# Mutating a helical minibinder against a DUF4178 domain

A loop aspartate, set between a glycine and a lysine, marks one end of the site on the target, a DUF4178 domain-containing protein from Bacillales. The site continues across hydrophobic strand residues to the C-terminal tail. The binder has 75 residues and docks through its first and third helices. All structures and outcomes here are predicted, not measured, and real binding may differ.

Target sequence: MGLFDIFFKKKEKKTVQPRRDVFSLQINDIVTYDLEDYLVIGKLGYSDSGYKWIAYHLKGDKKNIWLAVEQDDELELGIYERIPTQITDVKDRLDINGIRYYLEEHGFARITEVVGQAGAVVGQQVEYWDFESDDEEHYLSVEKWGSDLEISYGYPISLKEISWLAGS

Starting binder: NEESEEESEEEQEEVRVARAILLRYMARLEAFGNPENIAFLAELREQMYKMNKKELLDQIVIVLEEIEEEREAAQ

Here is the predicted structure of the unmutated complex.
Amino acid sequence: MGLFDIFFKKKEKKTVQPRRDVFSLQINDIVTYDLEDYLVIGKLGYSDSGYKWIAYHLKGDKKNIWLAVEQDDELELGIYERIPTQITDVKDRLDINGIRYYLEEHGFARITEVVGQAGAVVGQQVEYWDFESDDEEHYLSVEKWGSDLEISYGYPISLKEISWLAGS
Amino acid sequence: NEESEEESEEEQEEVRVARAILLRYMARLEAFGNPENIAFLAELREQMYKMNKKELLDQIVIVLEEIEEEREAAQ
């Protein structure tokens, strides 16, 4: 233990940490978005039929948000905020806060990774519905966690709108 | 050598960025007006310019947690 630390010269044993990218953010990294700084406090990995995505739980001084990351044909990023759940039935068309949303995808995902404050366990199944407004500028995410229905408002962003500082 | 100098400059920049973030959060916490937090922040201001990146990030976590507590108390 401490007896063998002398065996490794500090300079020769220095490991260059891999650069972070949007797929490898870690707890206590800082994400800057829209002139606000957020601490990464959680991470969820999802999988549905080989299709995978990540949701980072971001804690700010004013609110918490989620950064969703998906590599399909293109890198797709979204910012989401939890909103009050006021529906009991998930229809193909929803009107929430003056926006009409159309169902784009409905499925079941399995949680493949849980780090930090993320509210889930690995192996857990989540039913999900992804909605978009006609102009594709507004997202609505509905997830059923057991008997709990969670609704989040979101919107797309580009990679150039975020930056990060590695926490370690 | 050039790679070593670039790493040193990158590390110094990360420290400056972390300090700037910490200062912004400290200002947010101070605005709540809690005397215990104001005293803590005064002490932090004296020490923060001696901190490395890790230490600054540790303080960011602490200050953010305290901001959350103040928000919940004020709700």

Each mutant is made from, and compared with, the best design so far.

## K54P+V61F

In the binder's third helix, Lys54 has no steady target contact and Val61 rests on target Leu39. The mutant is much less likely to bind, by the model, and has no reliable pose. Proline may disrupt the helix, or phenylalanine may crowd the interface; their effects cannot be separated.

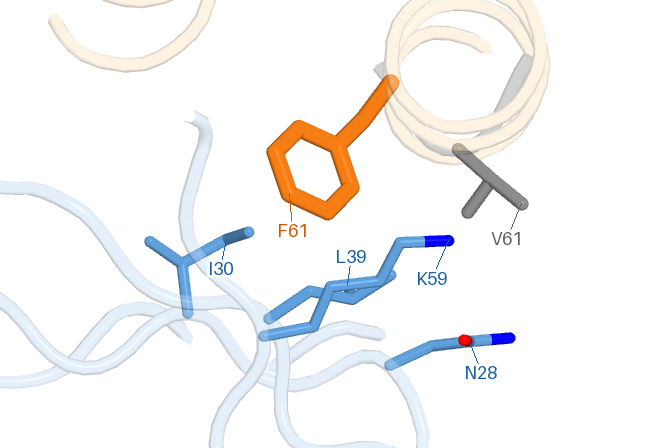
V61F, overlaid on the earlier pose near target Ile30 and Leu39, with the old side chain gray, the new one orange and target residues blue. The close-ups each come from a single predicted structure, whose polar contacts are dashed; the description keeps to bonds found in a majority of the models.

## R71K

Binder Arg71, late in the third helix, lies against target Lys62 and hydrogen-bonds to its backbone. The model rates binding less likely with lysine. Lys71 bonds to the backbone of target Asp61 instead, the pose shifts, and binder Glu68 loses its salt bridge to target Lys59. Keeping the charge is apparently not enough.

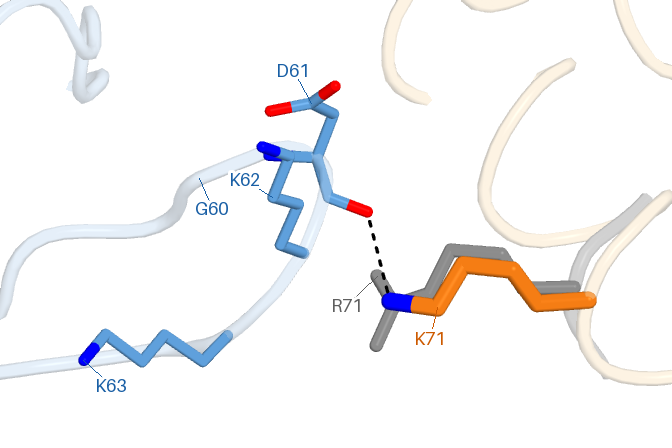
R71K beside target Asp61 and Lys62.

## Y25R

Tyr25, in the binder's first helix, lies against target Asp37 and Asp61 and hydrogen-bonds to the Asp37 backbone. Arginine makes binding far less likely in the model, which finds no dependable pose. Despite the nearby acids, a flat ring probably fits better than a flexible positive chain.

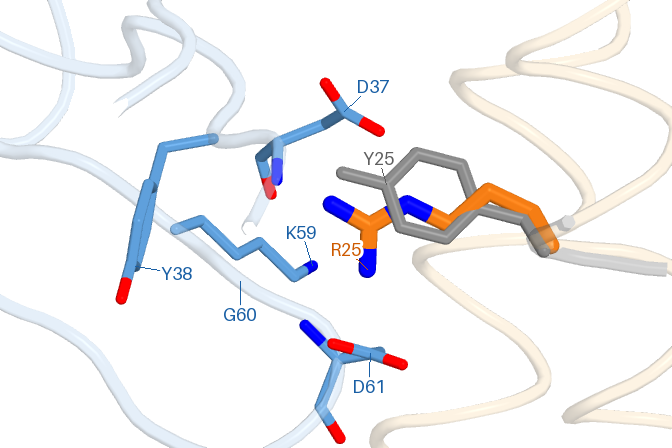
Y25R, overlaid on the earlier pose near target Asp37 and Asp61.

## V61Q+L64E

Binder Val61 and Leu64 cover target Leu39, and Leu64 also touches target Asp61. This mutant is less likely to bind, by the model. In a shifted pose, Gln61 moves to target Asn28, while Glu64 stays on Leu39 and pairs with target Lys59. Binder Tyr25 loses its hydrogen bond. The new salt bridge probably cannot repay the loss of hydrophobic cover.

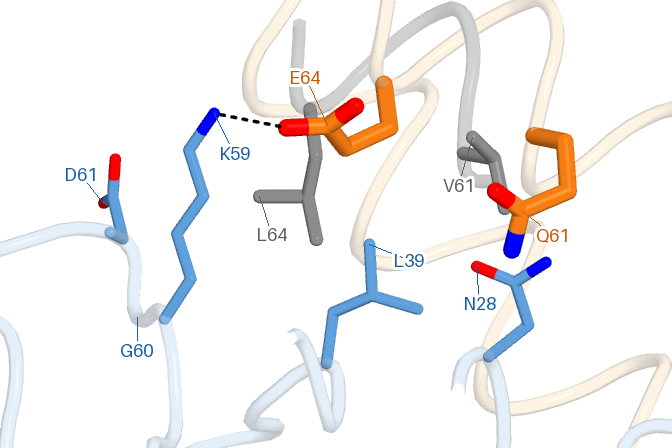
V61Q+L64E near target Asn28, Leu39 and Lys59.

## R28D

Arg28, in the binder's first helix, forms a salt bridge with target Asp61 and lies against the similarly charged Lys62. The predicted chance of binding falls with aspartate. Asp28 still touches Asp61, so repulsion likely replaces attraction.

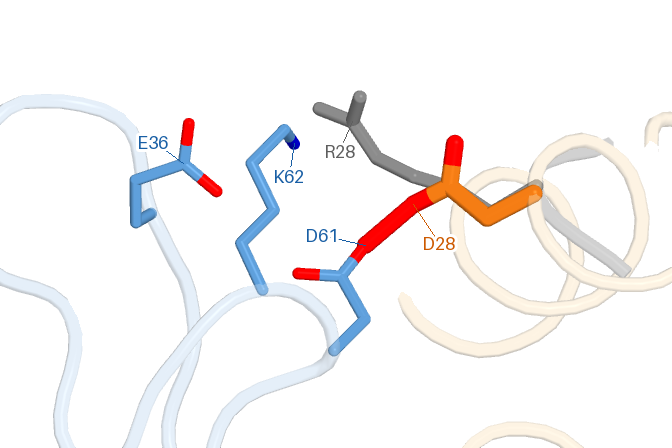
R28D near target Asp61 and Lys62.

## L57M

Leu57, in the binder's third helix, sits on target Ile30 and on Gly167 in the tail. With methionine the design is more likely to bind, by the model, and L57M is carried forward. The partners are unchanged and do not explain the gain, though a flexible, unbranched chain may fit them more closely.

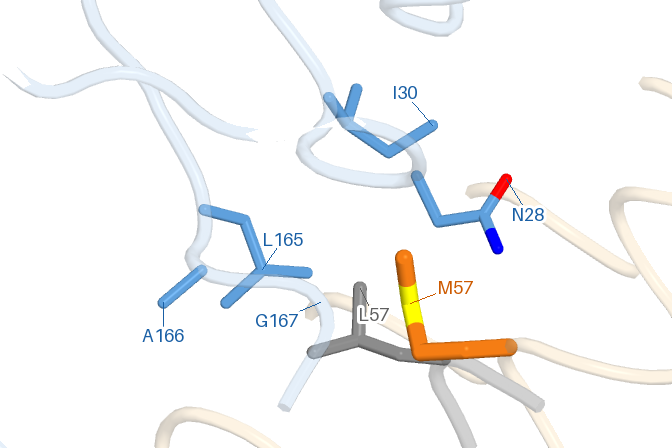
L57M near target Ile30 and Gly167.

## I21L+Y25L

Binder Ile21 touches target Ile30 and Asp37, one helical turn from Tyr25 and its contacts with Asp37 and Asp61. The model finds this mutant much less likely to bind. Leu21 keeps the same partners, but Leu25 has no steady contact. The pose shifts, taking binder Leu64 off target Leu39. Loss of the ring is a plausible cause, although I21L may contribute.

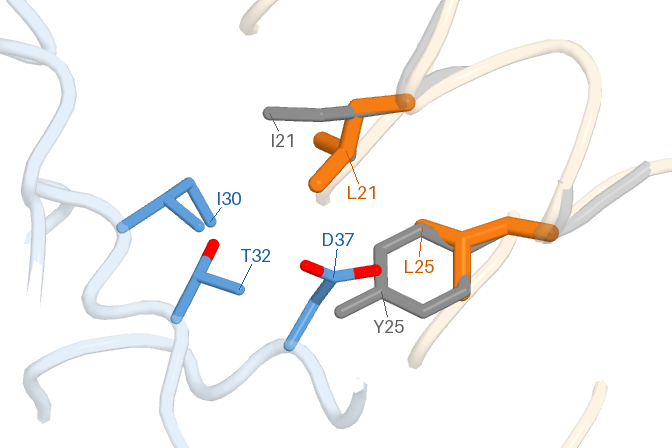
I21L+Y25L near target Ile30 and Asp37, with the old binder overlaid on the new pose.

## E10T+M57L

Glu10, in the binder's first helix, pairs with target Arg19, and Met57 rests on target Ile30 and Gly167. Binding becomes less likely in the prediction. Thr10 loses the salt bridge, while Leu57 keeps methionine's partners. Undoing L57M probably accounts for some of the decline, and E10T may add to it.

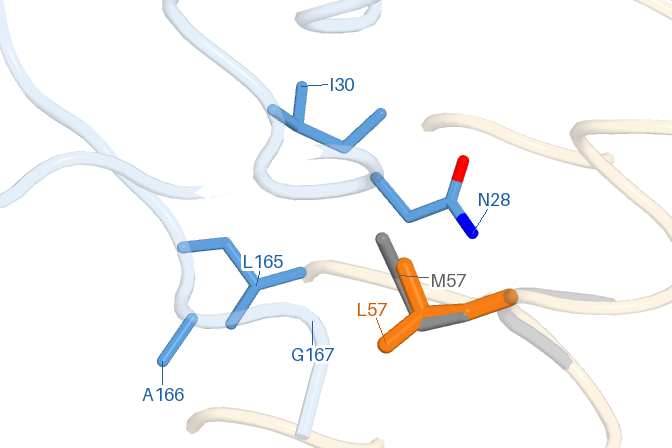
M57L near target Ile30 and Gly167, with the old binder overlaid on the new pose.

## V17Q+E65D

Binder Val17, in the first helix, only grazes target Leu165, and Glu65, in the third, only grazes target Lys59. The model judges the mutant more likely to bind, and both mutations are kept. Gln17 remains marginal, whereas Asp65 forms a salt bridge with Lys59. The shorter acid may place its charge better, but neither mutation is tested alone.

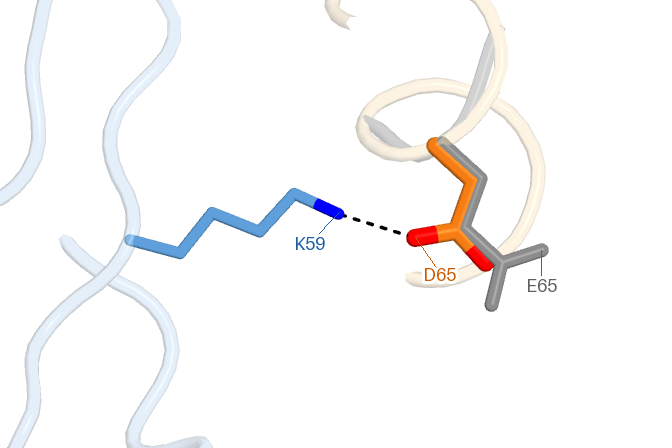
E65D beside target Lys59.

## Y25F+R71M

Binder Tyr25 still lies on target Asp37 and Asp61, bonded to the Asp37 backbone, while Arg71 now only leans on target Lys62. The predicted likelihood of binding rises, and this becomes the best design so far. Phe25 keeps the packing without the hydrogen bond, and Met71 touches target Asp61 as well as Lys62. Binder Arg28 trades its Asp61 salt bridge for a backbone hydrogen bond, and binder Glu14 pairs with target Arg19. The hydroxyl seems dispensable, and methionine may avoid repelling Lys62, but the credit cannot be divided.

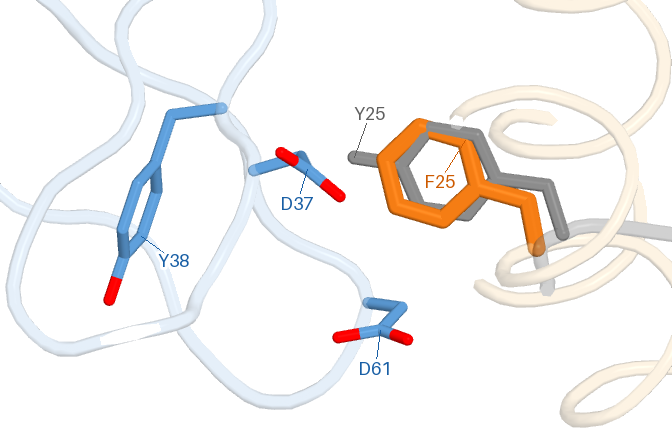
Y25F near target Asp37 and Asp61.

## S8T+E69A

Neither Ser8, in the binder's first helix, nor Glu69, in its third, contacts the target steadily. The mutant is about as likely to bind, by the model, and is not kept. The new residues also stay clear. Binder Glu14 loses its bridge to target Arg19, suggesting that this pairing matters little.

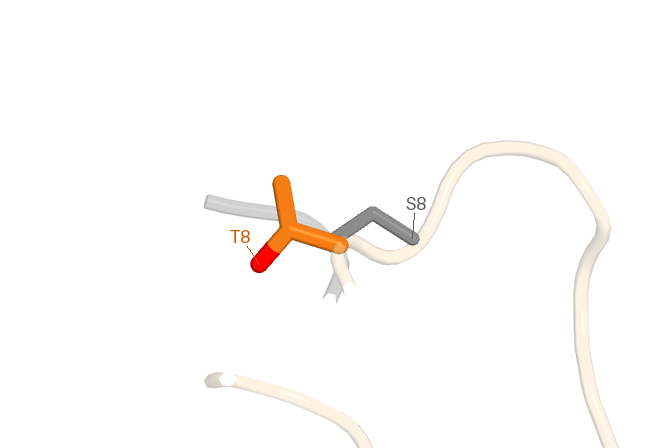
S8T, with no target residue close enough to draw.

## R24E

Arg24, in the binder's first helix, forms a salt bridge with target Asp37. Reversing its charge leaves the design far less likely to bind, by the model. Glu24 sits close to Asp37, probably turning an anchoring attraction into repulsion.

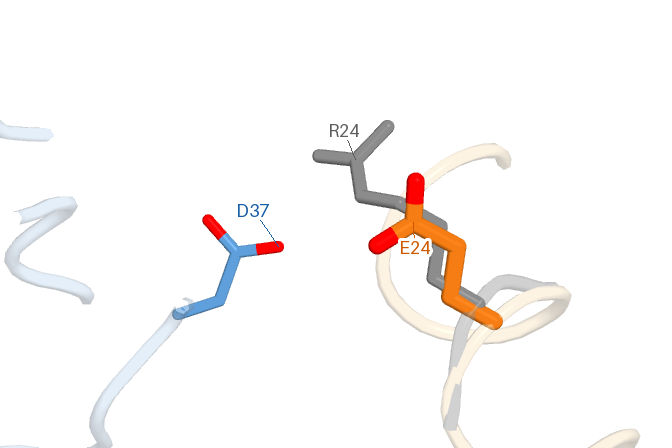
R24E beside target Asp37.

## I38L+E69A

Ile38, in the binder's second helix, has no steady target contact, and neither does Glu69. The modelled chance of binding is essentially unchanged, and the mutations are dropped. Leu38 and Ala69 also stay off the target, which likely explains the tolerance.

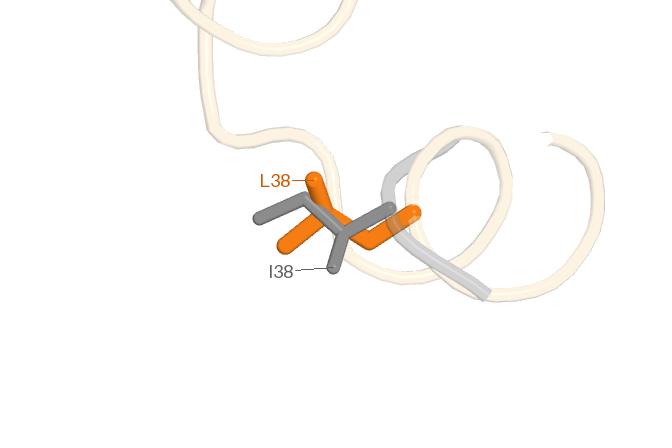
I38L, with no target residue within drawing range.

## M57D

Binder Met57 covers target Ile30 and Gly167. Aspartate makes binding less likely, according to the model. Asp57 leaves those partners to hydrogen-bond with target Ser168, the pose shifts, and binder Lys53 loses its bond to the Ser168 backbone. Polar contacts with the tail seem a poor substitute for covering Ile30.

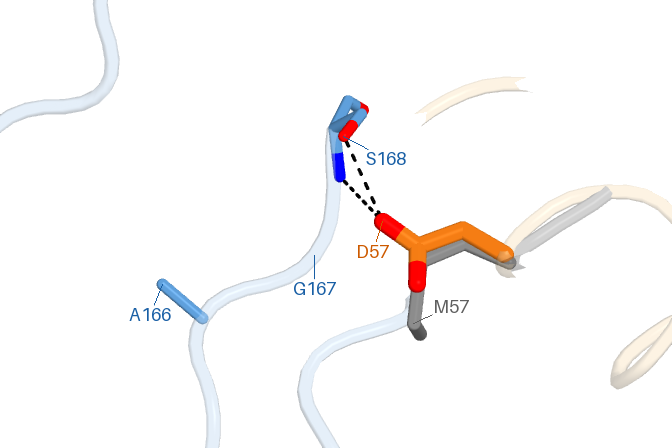
M57D near target Gly167 and Ser168, with the old binder overlaid on the new pose.

## E46A+K54Q

Binder Glu46, in the second helix, and Lys54, in the third, lack steady target contacts. The model sees binding as about equally likely, so the best design so far stands. Ala46 stays clear, and Gln54 merely brushes target Gly167 and Ser168, probably too lightly to matter.

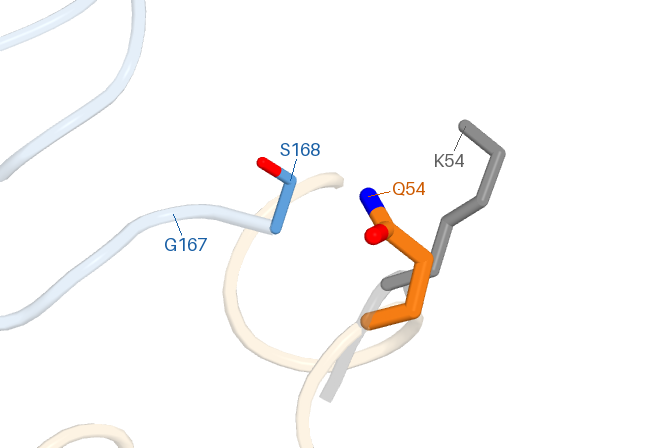
K54Q near target Gly167 and Ser168.

## N1D+E3A

At the binder's N-terminus, Asn1 has no steady contact and Glu3 pairs with target Lys14. The predicted likelihood of binding holds about level, and neither mutation is kept. Asp1 remains free, while Ala3 touches Lys14 without a salt bridge, suggesting that this peripheral pairing is dispensable.

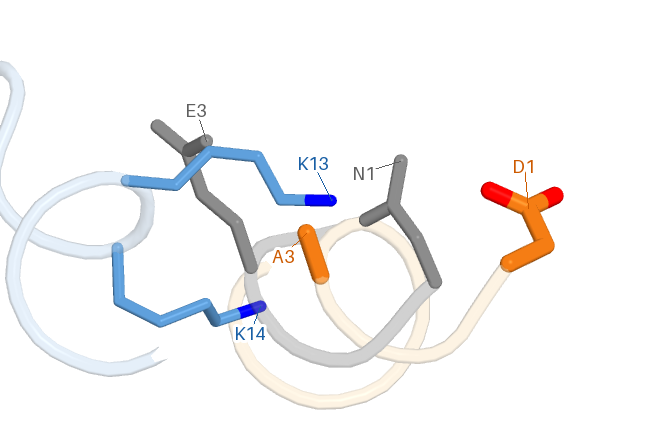
N1D+E3A near target Lys13 and Lys14, with the old binder overlaid on the new pose.

## The resulting design

The best design overall carries V17Q+Y25F+L57M+E65D+R71M. By the model, it is much more likely to bind than the starting binder, and its interface is predicted with confidence.

Final binder: NEESEEESEEEQEEVRQARAILLRFMARLEAFGNPENIAFLAELREQMYKMNKKELMDQIVIVLDEIEEEMEAAQ

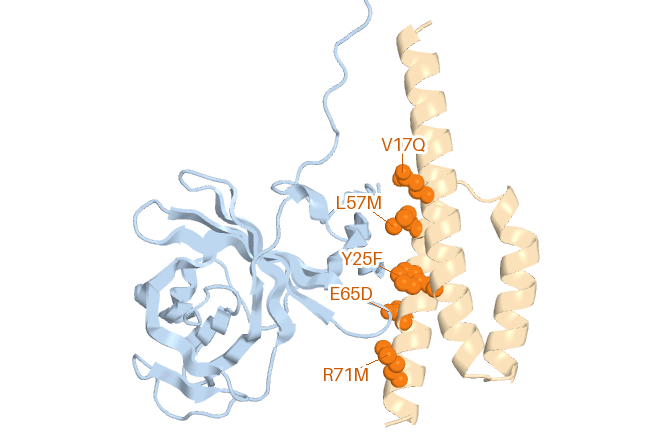
The final complex, with the target pale blue, the binder pale orange and side chains that differ from the start as orange spheres.

## What this target wants from a binder

At target Asp37 and Asp61, the predictions favor arginine at binder positions 24 and 28, with an aromatic ring at 25 that needs no hydroxyl. They disfavor acids at 24 or 28, arginine at 25, and leucine at 25 when combined with I21L.

Over target Ile30 and Leu39, they favor hydrophobic cover from binder Ile21, Met57, Val61 and Leu64. Methionine outperforms leucine and aspartate at 57. Making 61 and 64 polar together is best avoided, even for a new salt bridge, as is combining proline at 54 with phenylalanine at 61.

The favored design meets target Lys59 with binder Asp65 and Glu68, and target Asp61 and Lys62 with Met71, though Asp65 and Met71 each arrive alongside another mutation. Lysine at 71 is disfavored. The substitutions tried at binder positions 1, 3, 8, 38, 46 and 69, along with K54Q, make little predicted difference.